The target is a DUF4222 domain-containing protein from the TACK group of archaea; DUF marks a domain of unknown function. The binder is a nanobody, a single antibody domain that usually grips its target with three loops, CDR1 to CDR3. Residues are numbered sequentially along each chain shown. Everything said here about structure or binding is a calculation, not a laboratory result.

Target sequence: MPRAPQSFTVRDVIVEIVEVMEHRTFTGQREYLVAYRIRDGRFISPVAHFICRSEQEFRRRLNEVVDHYYTLKPMLRGR

The site is mostly strands. It mixes nonpolar side chains (Met21, Leu33, Phe50, Ile51) with charged ones (Glu19, Arg24, Glu31, Arg37) and histidines (His23, His49). The starting nanobody is the first running best, and each variant is compared with whichever design holds that place at the time.

Starting binder sequence: QVQLQESGGGLVQAGGSLRLSCAASGSTSGIVYMGWYRQAPGKEREFVAGIFSDGRTSYADSVKGRFTISRDNDTVYLQMNSLKPEDTAVYYCAAIVRLRSSSSDLPSYWGQGTQVTVSS

This is the structural model for those sequences.
Amino acid sequence: MPRAPQSFTVRDVIVEIVEVMEHRTFTGQREYLVAYRIRDGRFISPVAHFICRSEQEFRRRLNEVVDHYYTLKPMLRGR
Amino acid sequence: QVQLQESGGGLVQAGGSLRLSCAASGSTSGIVYMGWYRQAPGKEREFVAGIFSDGRTSYADSVKGRFTISRDNDTVYLQMNSLKPEDTAVYYCAAIVRLRSSSSDLPSYWGQGTQVTVSS
Repeated sequence: MPRAPQSFTVRDVIVEIVEVMEHRTFTGQREYLVAYRIRDGRFISPVAHFICRSEQEFRRRLNEVVDHYYTLKPMLRGR
Repeated sequence: QVQLQESGGGLVQAGGSLRLSCAASGSTSGIVYMGWYRQAPGKEREFVAGIFSDGRTSYADSVKGRFTISRDNDTVYLQMNSLKPEDTAVYYCAAIVRLRSSSSDLPSYWGQGTQVTVSS
């Protein structure tokens, strides 16, 4: 699993990892809560979170949060 | 649908202590994590400490050994000892709610923050 501080370039933005926190679910499975922000030039998103259970899922979540950011980008930055 | 109220901030001399509280209200049964973040002027908001519903804790390296997070029901505390001027920031409480067991949608709720000022 990646650790903070670490950054990942996805498409044209940088996902900055604020913290990675391991915990266990009700069923005893290991999960990671990832706190992150998106940097797009001078724009910096609020801190947000996602859950993953493996490095493969971590990579999938990175792509998902970036894709979601792009769907919201006109509303967040457009006027 | 979770409201968070921070309290316990203030002015303190270096080496002193403060205890922050974050009370959660509303639909609190789904909270799986509560944590403290801080933001100093001109800096990005950073992680400080977090506690999961299973009792596991996590700390930023900069506060390990000085800060302790704890929980009593829907209230989370941050005991801050050996405070330094660089701990000066607005401290924010966050809560993460799990809505579906098979989903990664985790609504995040934030408090309005409480100021901590550590004078040299």

## Variant 1: CDR2 and position 96

Q: Would swapping the running best for the Phe52Ser, Asp54His, Arg56Lys, Ile96Glu variant improve our predicted hit against the target?

A: No, it's a large predicted setback, and the starting design stays the running best. In CDR2, the binder's Phe52 packs against the target's Met21, His23 and Leu33, Asp54 hydrogen-bonds to the backbone of Arg24, and Arg56 lies against His23. In CDR3, Ile96 packs on His49. The variant has no reliable modelled placement, so its new contacts can't be read. One likely factor is the loss of Phe52's large nonpolar surface, but four mutations share the blame.

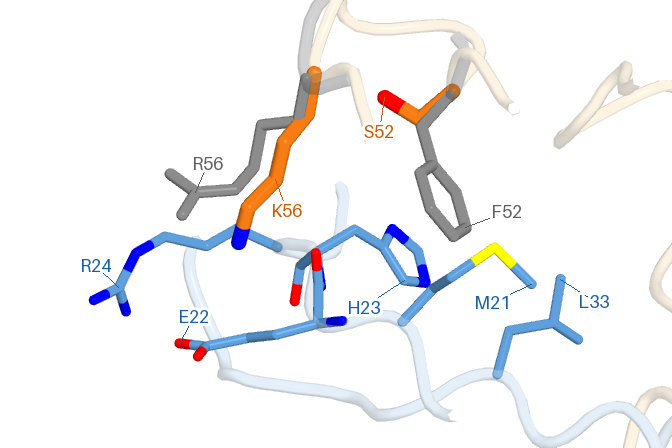
The Phe52Ser and Arg56Lys mutations (old side chains gray, new ones orange) near target residues Met21, His23, Arg24 and Leu33 (blue), with the variant laid onto the earlier design's pose. The close-ups each come from a single predicted structure, whose polar contacts are dashed; the text counts only contacts that most of the models share.

## Variant 2: CDR2 and two CDR3 positions

Q: Would Phe52Gly, Arg56Gly, Ile96Tyr and Ser101Leu together disrupt predicted binding to the target?

A: Yes, binding is predicted to be badly disrupted, and the starting design remains the running best. Phe52 and Arg56 lose their side chains, and with them the means to pack on the target's Met21, His23 and Leu33. Ile96, which sits against His49, becomes a larger, more polar Tyr. Ser101, also in CDR3, has no steady target contact to lose. Again the model finds no dependable pose. The two glycines probably strip away useful surface, though the mutations can't be separated.

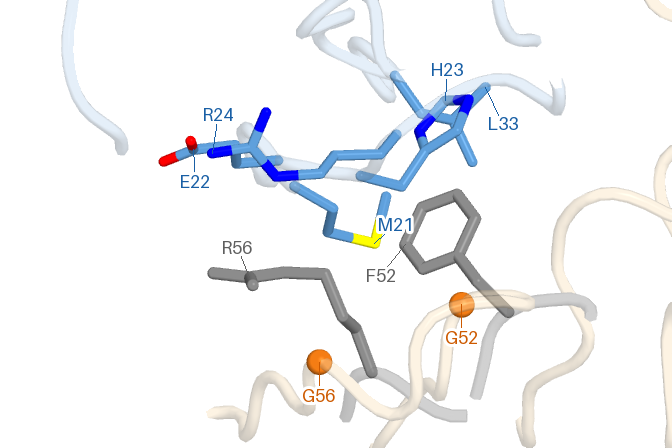
The Phe52Gly and Arg56Gly mutations near target residues Met21, His23, Arg24 and Leu33.

## Variant 3: larger and more polar side chains

Q: Is predicted binding to the target diminished in the Phe52Tyr, Arg56Gln, Ser58Tyr, Ile96Arg variant?

A: Yes, greatly diminished in the model, so the starting design is kept. Phe52Tyr keeps the aromatic ring but adds a polar hydroxyl where Phe52 meets the target's Met21, His23 and Leu33. Arg56Gln removes a positive charge beside His23, Ser58Tyr puts a bulky ring where a small Ser touches Met21, and Ile96Arg brings charge to the position facing His49. With no trustworthy pose, the new contacts are unknown. Swapping nonpolar Ile96 for a charged residue may well hurt, but that is only one candidate among four.

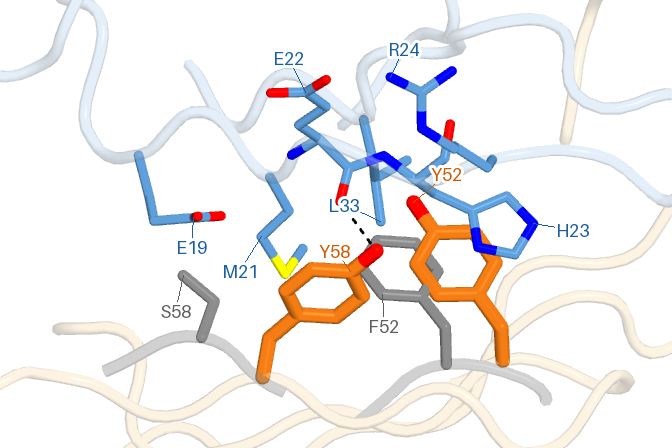
The Phe52Tyr and Ser58Tyr mutations near target residues Glu19, Met21, His23 and Leu33.

## Variant 4: all three loops

Q: Is the predicted binding of the binder to the target lower or higher after Tyr33Met, Ser58Gly, Ser104Asp and Leu106Phe?

A: Much lower, by prediction, and the starting design still stands. Tyr33 in CDR1 packs on the target's Met21 and Leu33, and Ser58 in CDR2 also touches Met21. In CDR3, Ser104 only grazes Arg61, while Leu106 packs on Phe50 and Ile51. The variant's pose is too uncertain to show what replaces these contacts. Phe106 may be too bulky for its spot, but the other three mutations could matter as much.

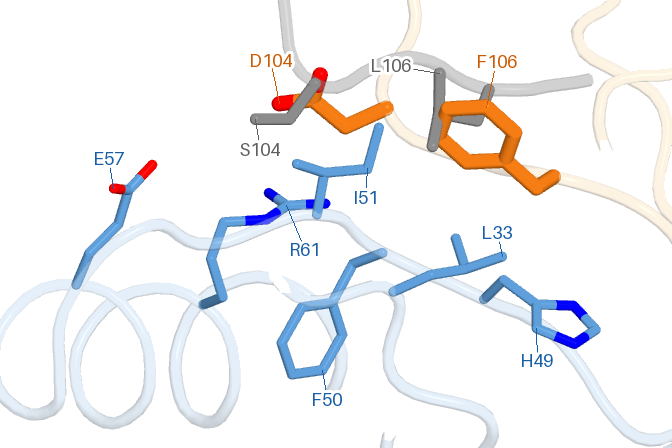
The Leu106Phe and Ser104Asp mutations near target residues His49, Phe50, Ile51, Glu57 and Arg61.

## Variant 5: position 106 alone

Q: Would swapping the running best for the Leu106Val variant improve our predicted hit against the target?

A: Yes, a plain predicted improvement, and Leu106Val is carried forward in the new running best. Leu106 in CDR3 packs on the target's Phe50 and Ile51; Val106 keeps both and adds His49. Nearby, the binder's Ile96 now also packs on Leu33, and Ser104 gains a hydrogen bond to Glu57. The shorter, still nonpolar side chain probably lets this part of CDR3 settle more closely. As the only mutation, it earns the credit.

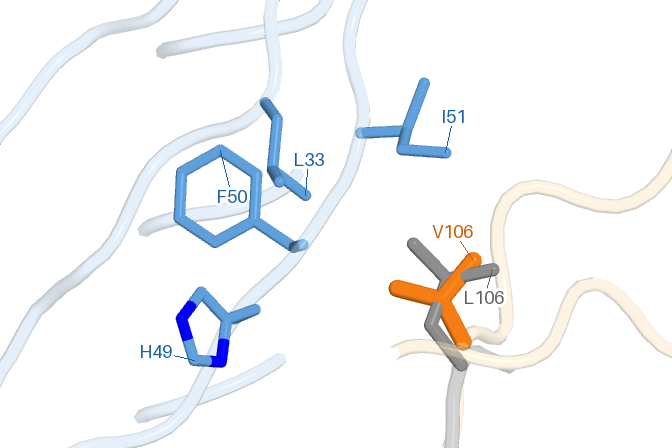
The Leu106Val mutation near target residues Leu33, His49, Phe50 and Ile51.

## Variant 6: position 98

Q: Would Arg98Tyr disrupt predicted binding to the target?

A: Yes, predicted binding is plainly weakened, and the Leu106Val design stays the running best. Arg98 in CDR3 forms a salt bridge with the target's Glu31. Tyr98 finds no steady partner, and the neighboring Ser104 loses its hydrogen bonds to Glu57 and Arg61. The likely reason is charge: Tyr is neutral and can't replace a salt bridge.

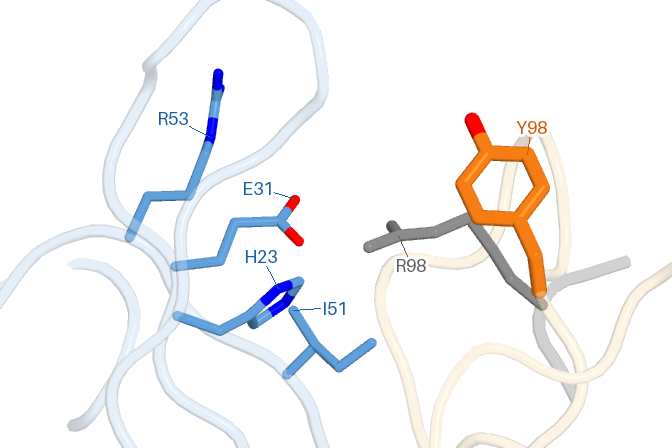
The Arg98Tyr mutation near target residues His23, Glu31, Ile51 and Arg53.

## Variant 7: position 104

Q: Is predicted binding to the target diminished in the Ser104Thr variant?

A: No, it is undiminished, with about the same prediction as before; the running best doesn't change. Ser104, in CDR3, hydrogen-bonds to the target's Glu57 and Arg61. Thr104 gives up Glu57 but packs on Ile51, and its backbone hydrogen-bonds to Arg61. Thr's extra methyl group offers some nonpolar contact, which may offset the lost hydrogen bond.

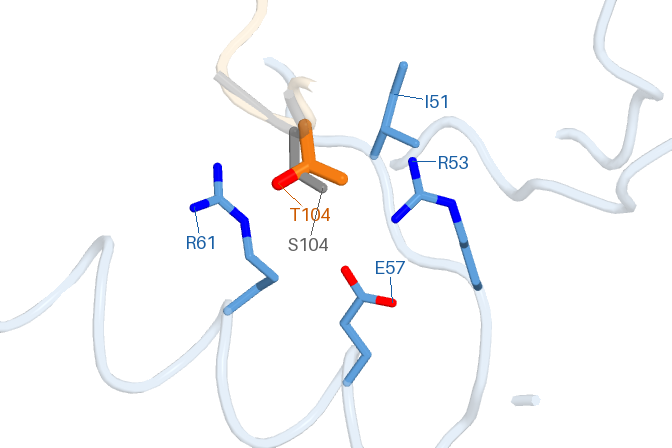
The Ser104Thr mutation near target residues Ile51, Arg53, Glu57 and Arg61.

## Variant 8: CDR1, CDR2 and CDR3

Q: Is the predicted binding of the binder to the target lower or higher after Tyr33Trp, Phe52Leu, Ile96Leu and Ser104Gly?

A: Much lower in the prediction, so the Leu106Val design is kept. Trp33 still packs on the target's Met21 and Leu33, and Leu96 holds on to Leu33 and His49. Leu52, however, keeps only His23 of Phe52's three partners, and Gly104 swaps Ser104's bonds to Glu57 and Arg61 for a backbone-to-backbone bond with Ile51. In the framework, the binder's Phe47 loses Met21; Tyr37 gains Val47, and Glu44 gains a salt bridge with Arg37 but sits near the like-charged Glu16. The smaller nonpolar surface at position 52 may be costly, though nothing here isolates it.

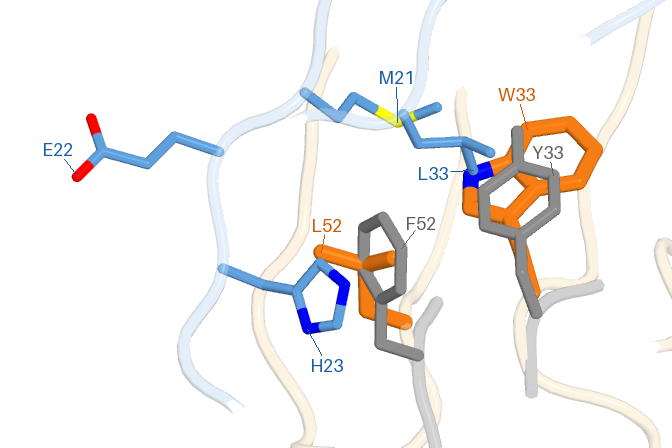
The Phe52Leu and Tyr33Trp mutations near target residues Met21, His23 and Leu33.

## Variant 9: position 107

Q: Would swapping the running best for the Pro107Thr variant improve our predicted hit against the target?

A: No, it's a plain predicted setback, and Pro107 stays in the running best. This CDR3 residue has no steady target contact as Pro or as Thr. Around it, the binder's Tyr37 gains packing on the target's Ala35, Ser104 gains packing on Ile51, and Asp105 gains a salt bridge with Arg61. These look favorable, so the contacts don't explain the result.

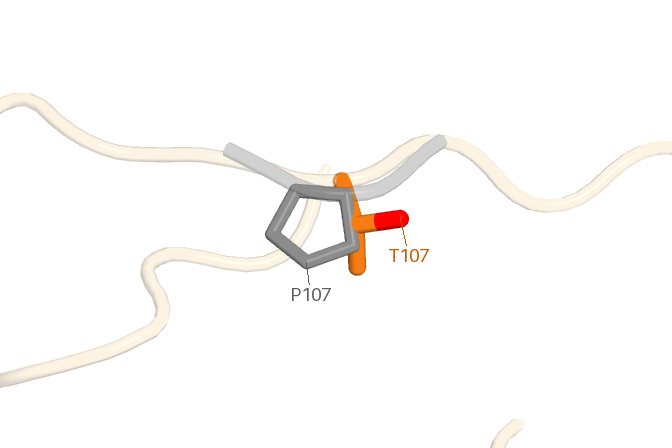
The Pro107Thr mutation, with no target residue close enough to be drawn.

## Variant 10: position 104 again

Q: Would Ser104Pro disrupt predicted binding to the target?

A: No, predicted binding looks undisturbed, at about the same level; the running best is unchanged. In place of Ser104's hydrogen bonds to the target's Glu57 and Arg61, Pro104 packs on Glu64, Val65 and His68. The binder's Val106 loses its packing on Phe50 but gains a backbone-to-backbone hydrogen bond with His49. The gains and losses seem to balance.

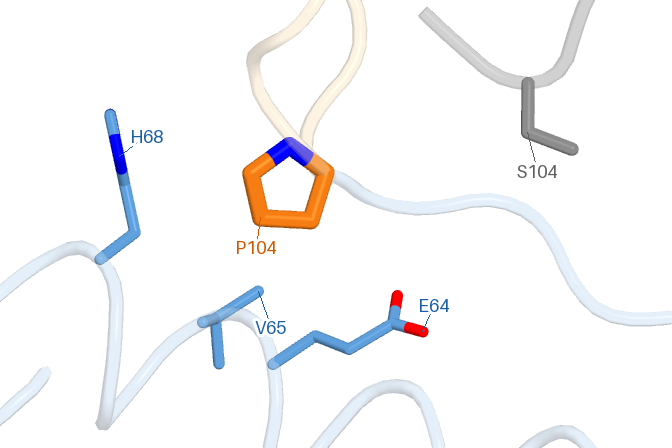
The Ser104Pro mutation near target residues Glu64, Val65 and His68, with the old binder laid onto the new pose.

## Variant 11: position 96 alone

Q: Is predicted binding to the target diminished in the Ile96His variant?

A: Yes, greatly diminished by prediction, so Ile96 stays. In the running best, this CDR3 residue packs on the target's Leu33 and His49. With His96, the model no longer gives a pose worth reading. The probable problem is polarity: His is a poorer match than Ile for nonpolar Leu33. This is a single mutation, so the loss belongs to it.

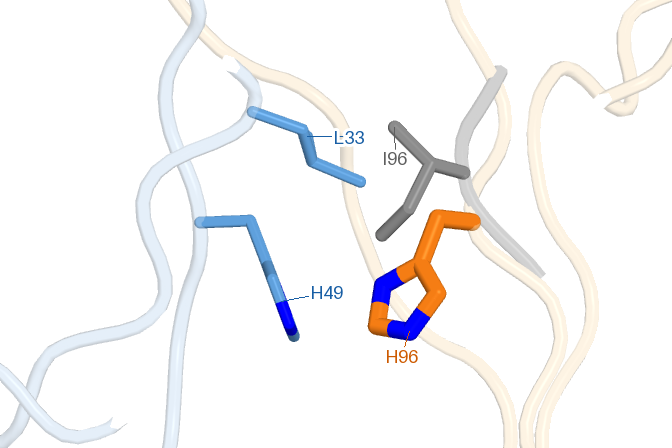
The Ile96His mutation near target residues Leu33 and His49.

## Variant 12: position 54

Q: Is the predicted binding of the binder to the target lower or higher after Asp54Tyr?

A: Much lower, the model predicts, and Asp54 is kept. In the running best this CDR2 residue makes only slight contact with the target's His23 and Arg24. Tyr54 packs on Phe26 instead. Elsewhere, the binder's Tyr37 gains Ala35, Glu44 gains a salt bridge with Arg37 while sitting near the like-charged Glu16, and Arg56 is no longer close to Arg24. Losing a negative charge beside the positive Arg24 may matter, but the contacts alone don't account for so large a drop.

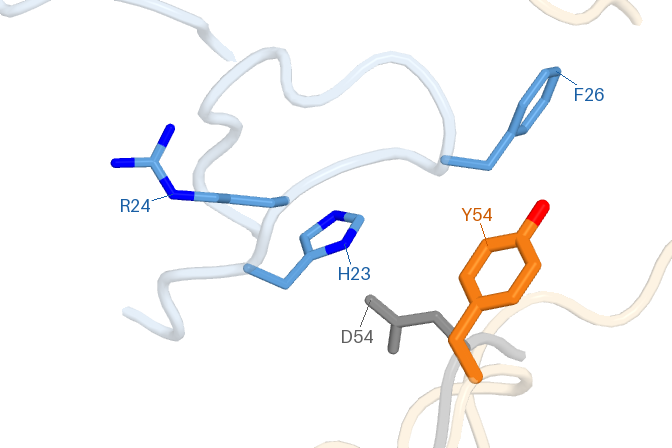
The Asp54Tyr mutation near target residues His23, Arg24 and Phe26.

## Variant 13: position 108

Q: Would swapping the running best for the Ser108Ala variant improve our predicted hit against the target?

A: No, a large predicted setback, and Ser108 stays. Near the end of CDR3, Ser108 hydrogen-bonds to the target's His49. Ala108 has only a faint touch on the same residue. The likely cause is simple: Ala's side chain can't form a hydrogen bond.

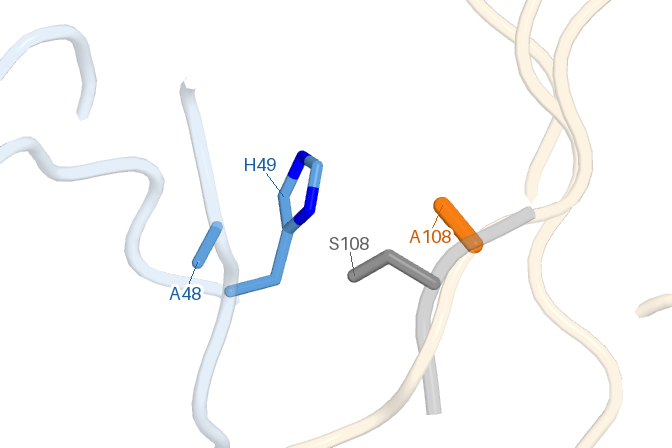
The Ser108Ala mutation near target residues Ala48 and His49.

## Variant 14: position 98 again

Q: Would Arg98Asn disrupt predicted binding to the target?

A: Yes, the predicted disruption is large, and Arg98 is retained. Asn98 has no steady target contact, so the salt bridge with the target's Glu31 is gone, as is the binder's Ser104 bond to Glu57. A new salt bridge between the binder's Glu44 and the target's Arg39 doesn't rescue the prediction. Asn is polar but uncharged, which probably isn't enough opposite Glu31.

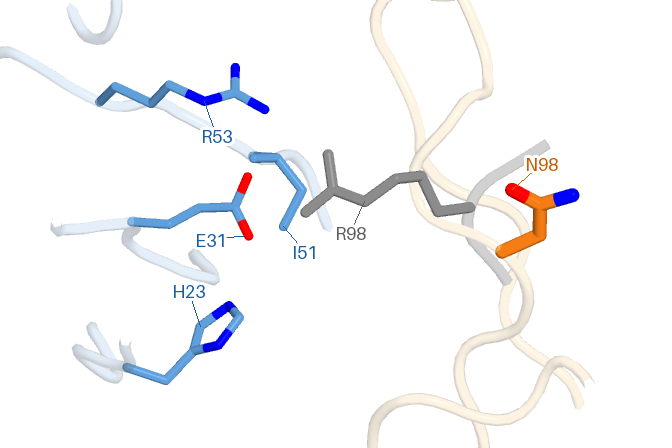
The Arg98Asn mutation near target residues His23, Glu31, Ile51 and Arg53.

## Variant 15: position 101

Q: Is predicted binding to the target diminished in the Ser101Phe variant?

A: Yes, plainly diminished in the prediction; the Leu106Val design remains the running best. Position 101, in CDR3, has no steady target contact with either residue. The only listed change is a gain, the binder's Tyr37 packing on the target's Ala35. The contacts leave this result unexplained.

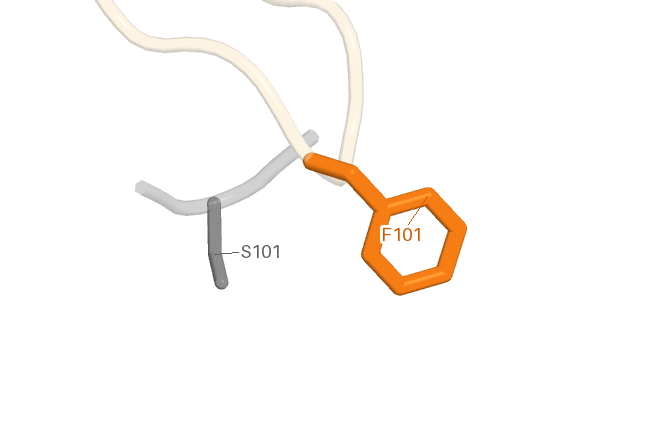
The Ser101Phe mutation, with the old binder laid onto the new pose and no target residue close enough to be drawn.

## Variant 16: four positions across the loops

Q: Is the predicted binding of the binder to the target lower or higher after Tyr33Val, Ser58Tyr, Ser104Asp and Val106Phe?

A: Much lower, according to the model, and none of these mutations is kept. Tyr33 and Ser58 both pack on the target's Met21, with Tyr33 also reaching Leu33. Ser104 bonds to Glu57 and Arg61, and Val106 packs on His49, Phe50 and Ile51. The new pose is too unsure to say what survives. Phe106 may again be too large for its place, but the combination hides each mutation's share.

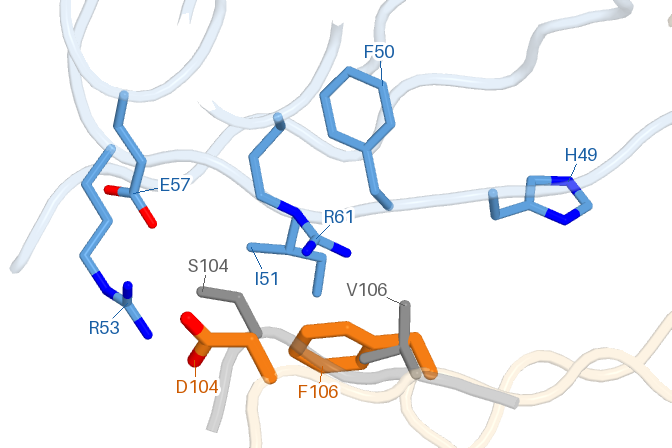
The Ser104Asp and Val106Phe mutations near target residues His49, Phe50, Ile51, Glu57 and Arg61.

## Variant 17: positions 33, 58, 98 and 104

Q: Would swapping the running best for the Tyr33Ile, Ser58Met, Arg98Leu, Ser104Asp variant improve our predicted hit against the target?

A: No, another large predicted setback, and the running best holds. The mutations alter Tyr33's packing on the target's Met21 and Leu33, Ser58's contact with Met21, Arg98's salt bridge with Glu31 and Ser104's bonds to Glu57 and Arg61. No reliable pose shows what takes their place. Leu98 can't pair with Glu31's charge, which probably contributes, alongside three other possible causes.

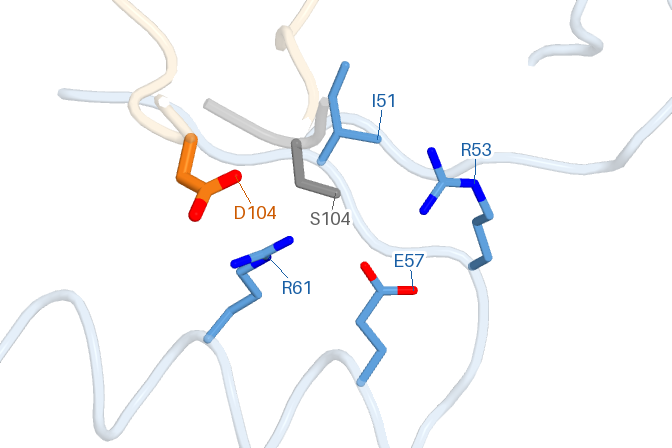
The Ser104Asp mutation near target residues Ile51, Arg53, Glu57 and Arg61, with the variant laid onto the earlier design's pose.

## Variant 18: CDR1 and three CDR3 positions

Q: Would Val32Ile, Ile96Val, Ser104Thr and Pro107Thr together disrupt predicted binding to the target?

A: No, they plainly enhance it in the prediction, and all four join Leu106Val in the new running best. Ile32 in CDR1 brushes the target's His23 and Ile51, where Val32 had no steady contact. Val96 keeps Ile96's packing on Leu33 and His49. Thr104 packs on Ile51 and Arg53 and bonds to Arg61 through both backbone and side chain, giving up Glu57. Thr107 still touches nothing steadily, but the binder's Asp105 gains a salt bridge with Arg61, Tyr37 gains Ala35, and Arg45 gains Val47. The added contacts around Arg61 may help. Since Ser104Thr alone is neutral and Pro107Thr alone is worse, the gain can't be assigned to any one mutation.

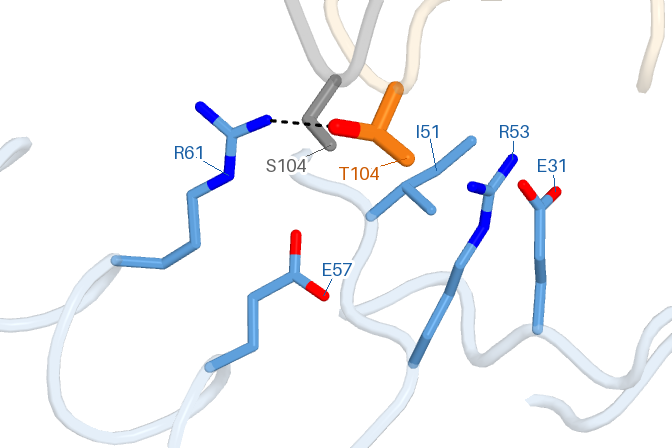
The Ser104Thr mutation near target residues Ile51, Arg53, Glu57 and Arg61.

## The overall best

The last running best is the overall best, predicted to be far better than the starting design. It carries Val32Ile, Ile96Val, Ser104Thr, Leu106Val and Pro107Thr.

Final binder sequence: QVQLQESGGGLVQAGGSLRLSCAASGSTSGIIYMGWYRQAPGKEREFVAGIFSDGRTSYADSVKGRFTISRDNDTVYLQMNSLKPEDTAVYYCAAVVRLRSSSTDVTSYWGQGTQVTVSS

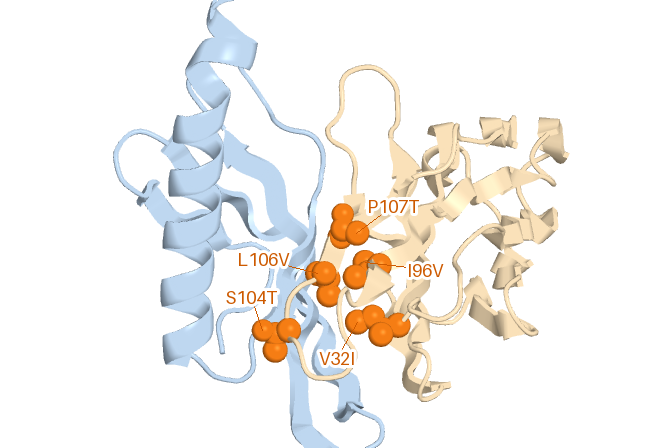
The whole final complex, with the target pale blue, the binder pale orange and the side chains that differ from the start shown as orange spheres.

## What this target wants from a binder

The predictions favor a CDR3 that combines compact nonpolar side chains with a few exact polar ones. Position 96 suits Ile or Val against the target's Leu33 and His49; His fails there alone, while Glu, Tyr, Arg and Leu fail only in combinations. Position 106 favors Val over Leu beside Phe50 and Ile51, and Phe appears only in failing groups. Position 98 wants the positive charge of Arg opposite Glu31, since both Tyr and Asn lose ground alone. Position 108 wants Ser to hydrogen-bond with His49. Position 104 is more forgiving: Ser, Thr and Pro score alike when tested singly.

In CDR2, Asp54 is best kept. Phe52 and Ser58 cover Met21, and Tyr33 from CDR1 joins them; every variant that changes any of these three is predicted to be far worse, but always with other mutations present, so their individual importance is likely rather than shown. The same doubt covers Arg56. The framework contacts, such as Phe47 on Glu19 and Met21, are never tested by mutation.

What to avoid, then, is removing Arg98's charge or Ser108's hydrogen bond, and putting a polar His at 96. Positions without direct contact need care too: Ser101Phe is predicted to hurt, and so is Pro107Thr alone, though it is part of the best combination.